Researcher: How does a small helical binder cover a site where greasy methionine and isoleucine side chains lie alongside glutamines, charged residues and the exposed backbone of a loop? The target is an EthD domain-containing protein from Chloroflexota.

Target sequence: MHKLVILVEPLDDEQAFDDIWPHFLHLSERMPGLQREATCRVEDVLYGRYQLAFIHELYFESAAAIQAAMISPDGQAAGELLQKMTAGRMTLLIADHKEDELENIRKYHQPANSDDRTRRA

Starting minibinder: QEKRRKMTPEELRREARYNRRQFRKYRRRFKRLLAAGDYDRAFEVFVVELHHLSALDQVEALM

Modelled complex:
Amino acid sequence: MHKLVILVEPLDDEQAFDDIWPHFLHLSERMPGLQREATCRVEDVLYGRYQLAFIHELYFESAAAIQAAMISPDGQAAGELLQKMTAGRMTLLIADHKEDELENIRKYHQPANSDDRTRRA
Amino acid sequence: QEKRRKMTPEELRREARYNRRQFRKYRRRFKRLLAAGDYDRAFEVFVVELHHLSALDQVEALM
């Protein structure tokens, strides 16, 4: 599964962004192949070099599906609107999205320790 | 650490003209490739088009 991720920096006029956001959603939700979306309003940046206010994720079957969506008429319009409403203070990226079960995560972090833990227990 | 030099009004206008010309150039190329059904190349060109649009919008915000 792949996702198109929209990262938005803090904007001078957040109300204007919020007023236009439903129009962006109208365009982006019509893109072919869209499977799921998620929106995150950033509450706190704990530390780092980047300041972000908003994260929006658009999920697709593959990177090829993202590419097809982005060049579709609705994708073109959504991308251009996004550039205008953020004044270019945003980043677009494509990511290979992997979701691991907690069990797999623990195994990856503790392959040898998993054996040690069992013996100790 | 990024050292940010303040651009003069002339430099901002020059960058805006450059990015506007590049945006228009790649938008036309994108439309031709899209119409020809060359979707892989169309996508590659579209990303370049968006880069120049982003650069133009950023420069215009400083003007």

Modeller: All structures and outcomes here are computed, not measured. Binder helices 2 and 3 face the site. Residues numbered up to 63 in this discussion are the binder's, and higher ones are the target's. Each step is compared with the reference, the best design so far.

Researcher: Will F43V let the binder engage the target more strongly?

Modeller: No, less strongly, by prediction. F43 on helix 3 rests against target Q67, M70 and I71. With valine, no reliable binding arrangement emerges, perhaps because it is too short to cover that largely nonpolar patch.

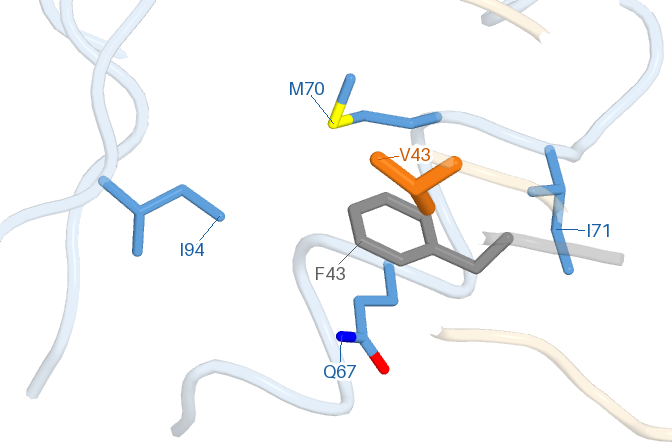
F43V near target Q67, M70, I71 and I94, with the old side chain gray, the new one orange and target residues blue. Each close-up shows one of several predicted models, with close polar atoms joined by dashes; the description keeps to bonds found in a majority of the models.

Researcher: Does F30T/L50H tend to improve or spoil binding?

Modeller: It tends to spoil predicted binding. F30 on helix 2 lies against target I71 and Q76, while L50 on helix 3 grazes M70 and Q83. Both become more polar, but the variant's placement is uncertain and neither mutation can be singled out.

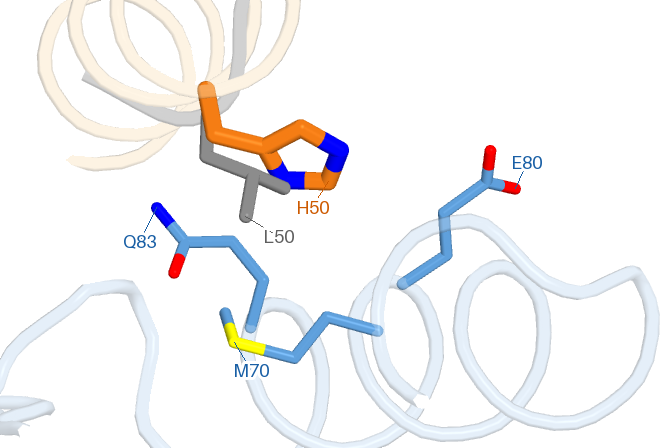
L50H near target M70, E80 and Q83.

Researcher: Does E49R make the binder stickier?

Modeller: No, less sticky, as modelled. E49 on helix 3 sits near the target's similarly negative E80, so arginine might seem attractive. Yet the variant has no dependable docking position, and the contacts don't explain why.

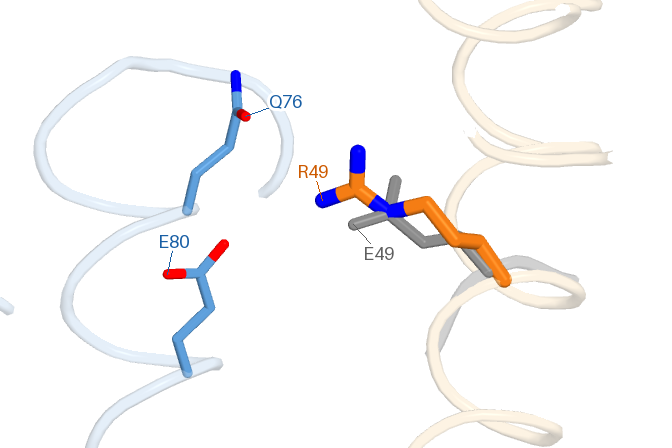
E49R near target Q76 and E80.

Researcher: Tighter or looser binding after F43D/S54N?

Modeller: Looser, in the prediction, with no well-defined complex. Aspartate puts a charge where the ring meets target M70 and I71, which is plausibly costly. S54 only skims Q83 and G88, though its replacement may contribute.

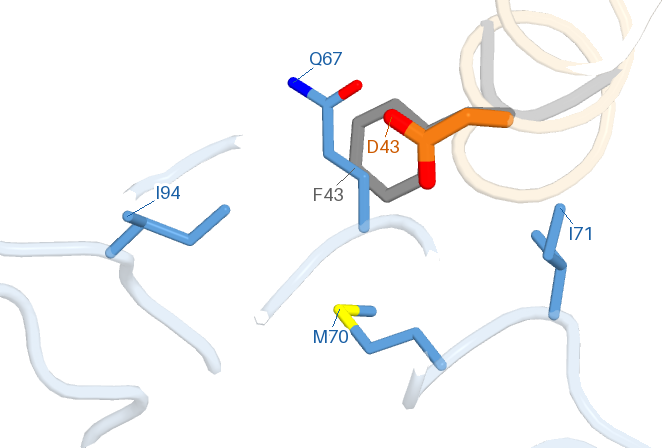
F43D laid onto the reference pose, near target Q67, M70, I71 and I94.

Researcher: Does D57Y represent an improvement in binding?

Modeller: Yes, a large predicted improvement, and it becomes the reference. On helix 3, D57 contacts only target A87, whereas tyrosine spans Q83, K84 and A87. Binder L50 also gains packing against E80. A broad ring probably suits the alanine and the carbon stretches of those polar side chains.

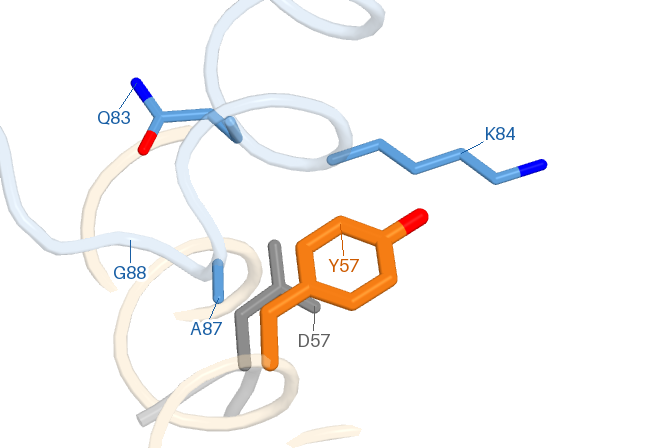
D57Y near target Q83, K84, A87 and G88.

Researcher: Does D40E/L53M weaken the interaction?

Modeller: No, the computed interaction is essentially unaffected, and the reference stays. Methionine keeps leucine's contacts with target E80 and Q83, while position 40 loses a faint touch on Q67. Binder L50 trades packing against E80 for a backbone hydrogen bond to Q83, and E49 no longer sits close to E80.

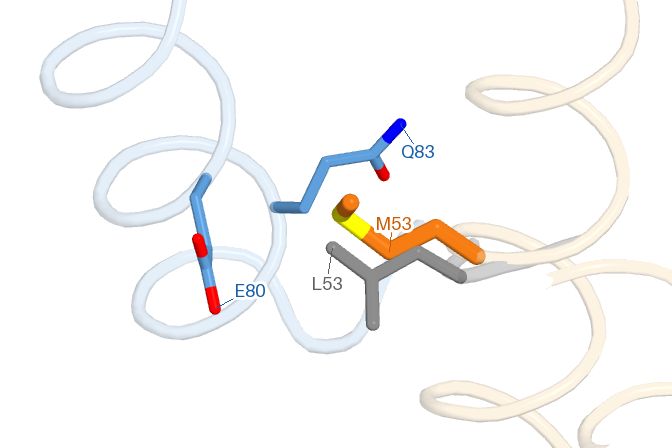
L53M near target E80 and Q83.

Researcher: Will F43N/S54Q let the binder engage more strongly?

Modeller: No, it is predicted to engage far less strongly. The pair replaces both the ring against target Q67, M70 and I71 and a serine that now hydrogen-bonds to the G88 backbone. The variant cannot be placed reliably, and either loss could matter.

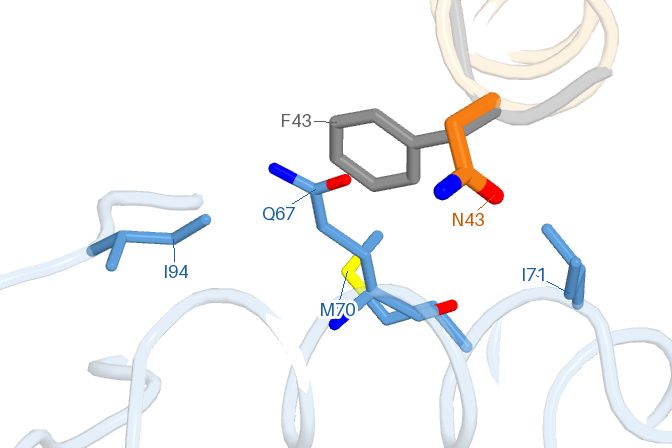
F43N laid onto the reference pose, near target Q67, M70, I71 and I94.

Researcher: Could you tell me whether R27A/F30V improves or spoils binding?

Modeller: It improves modelled binding, and both mutations join the reference. On helix 2, alanine gives up R27's salt bridge to target E80. Valine merely brushes Q76, where F30 presses against I71 and Q76. These lost contacts don't account for the gain.

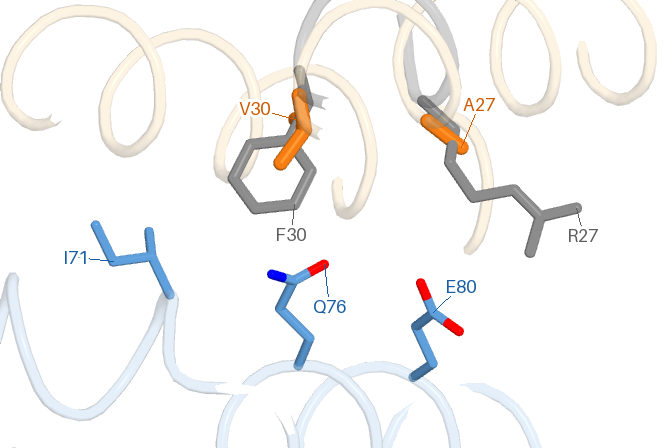
R27A/F30V near target I71, Q76 and E80.

Researcher: Does R4Y make the binder stickier?

Modeller: No, about equally sticky by prediction, so it is not kept. Neither residue at this helix 1 position makes lasting contact with the target.

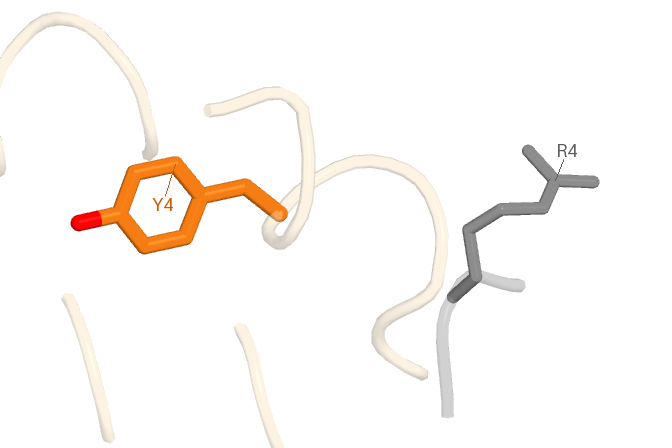
R4Y, with the old binder laid onto the new pose and no target residue close enough to draw.

Researcher: Tighter or looser after F43L/F46V?

Modeller: Far looser, as computed. F43 covers target Q67, M70 and I71, and F46, a helical turn along, meets M70 and Q76. The smaller replacements yield no trustworthy complex, suggesting that greasiness alone is not enough for this pair.

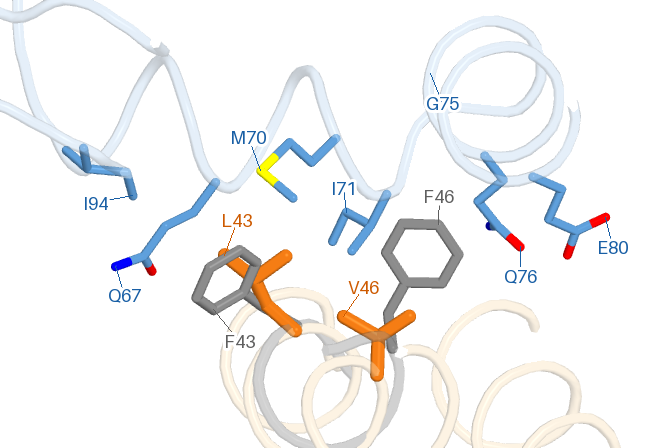
F43L/F46V laid onto the reference pose, near target Q67, M70, I71 and Q76.

Researcher: Is Y57D an improvement?

Modeller: No, a large predicted regression. Aspartate still touches target K84 and A87 but loses Q83, and a new hydrogen bond from binder S54 to Q83 does not compensate. This again points to the value of a ring that spans all three.

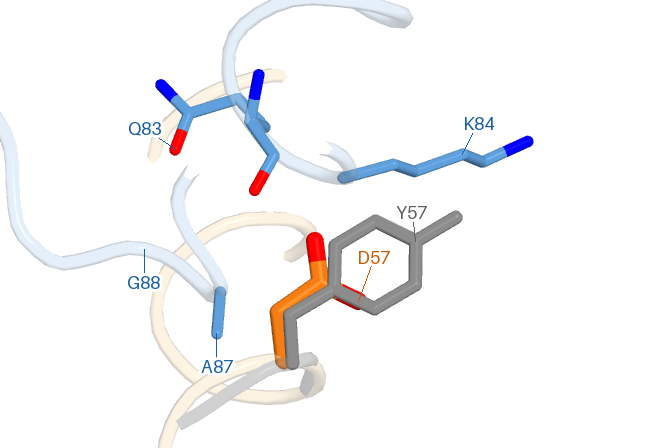
Y57D near target Q83, K84, A87 and G88.

Researcher: Does A42I/F43Y weaken the interaction?

Modeller: Yes, it greatly weakens the modelled interaction and leaves the placement uncertain. A42 just reaches target I71, beside F43's patch of Q67, M70 and I71. Isoleucine might crowd the site, or tyrosine's hydroxyl might be hard to bury, but this step cannot separate the two.

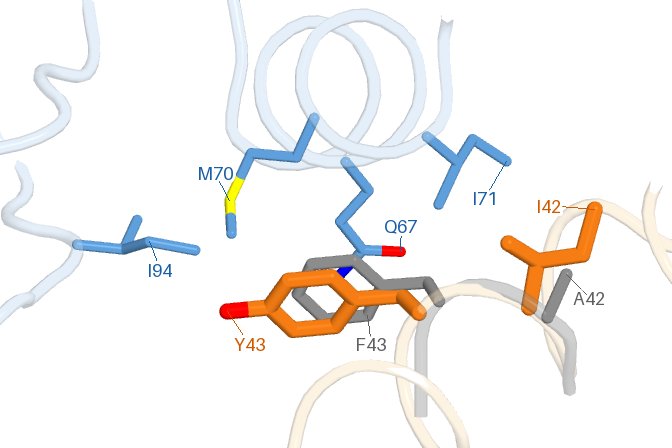
A42I/F43Y laid onto the reference pose, near target Q67, M70, I71 and I94.

Researcher: Will R4Y/A27K let the binder engage more strongly?

Modeller: Yes, more strongly by prediction, and the pair enters the reference. Where alanine has no stable contact, lysine forms a salt bridge with target E80. Y4 still has no partner and makes little difference alone, so lysine is the likely cause.

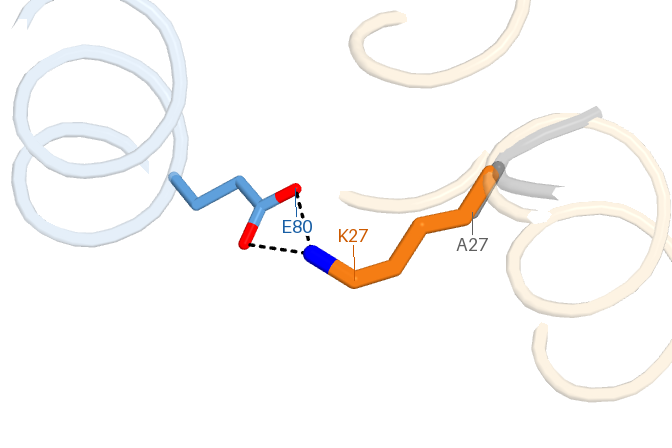
A27K near target E80.

Researcher: Does F43N by itself tend to improve or spoil binding?

Modeller: It is expected to spoil it. Asparagine retains contact with target Q67 and I71 and adds a hydrogen bond to the Q67 backbone, but loses M70. That bond apparently cannot replace the ring's nonpolar coverage.

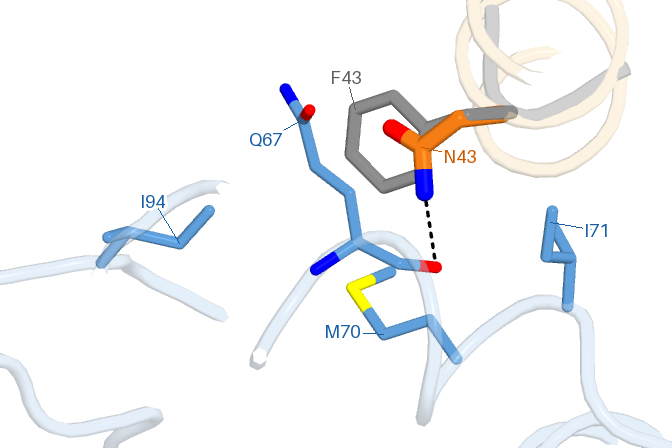
F43N near target Q67, M70, I71 and I94.

Researcher: Does F46T/Y57S make the binder stickier?

Modeller: No, less sticky, as computed. Threonine exchanges packing against target M70, I71 and Q76 for a hydrogen bond to Q76. Serine keeps A87 but loses Q83 and K84. Binder Q58 also loses its bond to the G88 backbone, although K27 gains packing against E80. Removing either ring could be responsible.

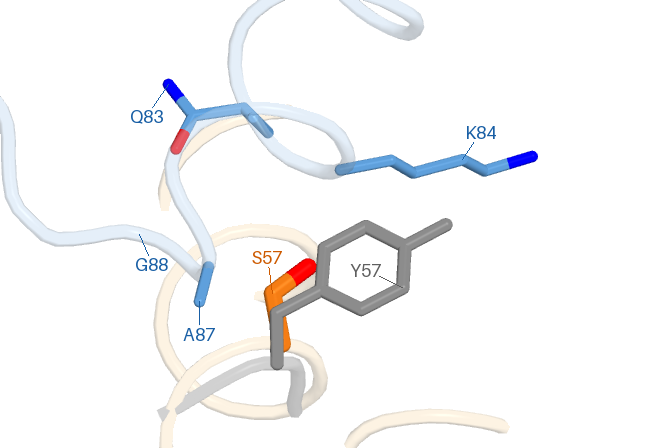
Y57S near target Q83, K84, A87 and G88.

Researcher: Tighter or looser after N19A?

Modeller: Neither, really, in the prediction, so the reference stands. This helix 2 position has no persistent target contact before or after.

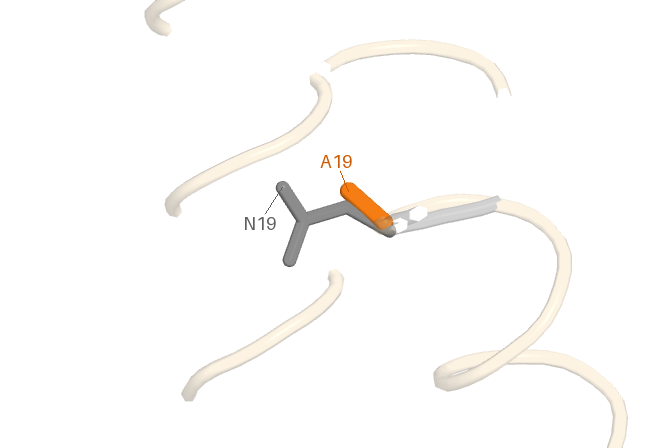
N19A, with no target residue close enough to draw.

Researcher: Does L53T represent an improvement?

Modeller: No, a large regression in modelled binding. Leucine lies across target E80 and Q83, while threonine keeps only Q83. Binder F23 and L50 also come off E80. New backbone hydrogen bonds, from L50 to Q83 and Q58 to A87, don't rescue it, nor does separating E49 from E80. A longer nonpolar side chain seems to hold this region together.

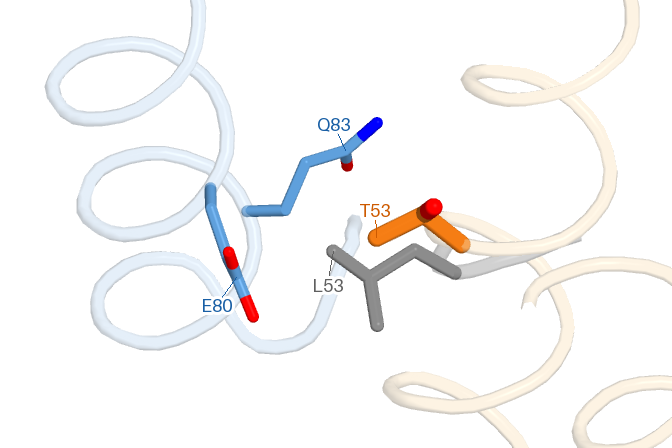
L53T near target E80 and Q83.

Researcher: Does Q1M/Y57F weaken the interaction?

Modeller: No, the predicted interaction is essentially unaffected, and neither mutation is kept. Phenylalanine covers target Q83, K84 and A87 as tyrosine does, suggesting the hydroxyl is dispensable. At the binder's tip, methionine settles against target R89, which glutamine only grazes.

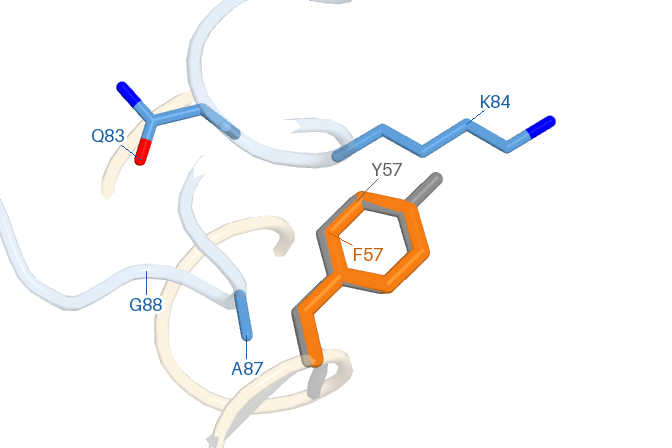
Y57F near target Q83, K84, A87 and G88.

Researcher: Which design comes out best overall?

Modeller: The one carrying R4Y/R27K/F30V/D57Y relative to the start, with far better predicted binding and a confidently modelled interface.

Final sequence: QEKYRKMTPEELRREARYNRRQFRKYKRRVKRLLAAGDYDRAFEVFVVELHHLSALYQVEALM

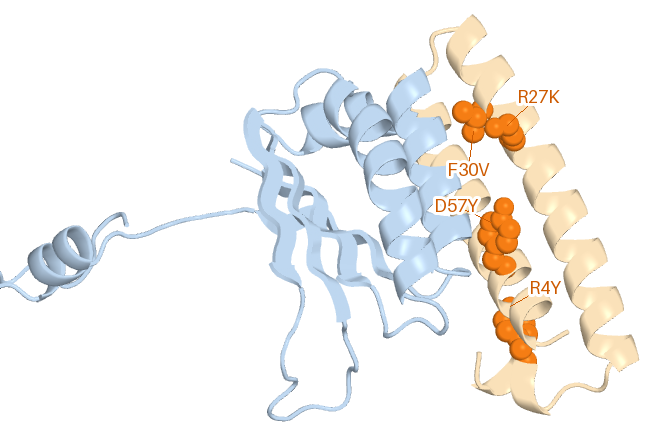
The final complex, with the target pale blue, the binder pale orange and side chains that differ from the start as orange spheres.

Researcher: What does this target want from a binder?

Modeller: The predictions favor large nonpolar side chains along binder helix 3. They prefer phenylalanine at 43 against target Q67, M70 and I71, and probably at 46 too, though that position only changes in pairs. They favor leucine or perhaps methionine at 53 across E80 and Q83, and an aromatic ring at 57 over Q83, K84 and A87.

Around that core, lysine at 27 appears preferable to alanine opposite target E80. In the final model, binder L34 and Y39 also cover I71, F23 and L50 lie against E80, and S54 and Q58 hydrogen-bond to the G88 backbone.

The predictions argue against small or polar replacements at 43, 53 and 57, even when new hydrogen bonds appear, and against arginine at 49, however inviting the target's nearby negative charge looks.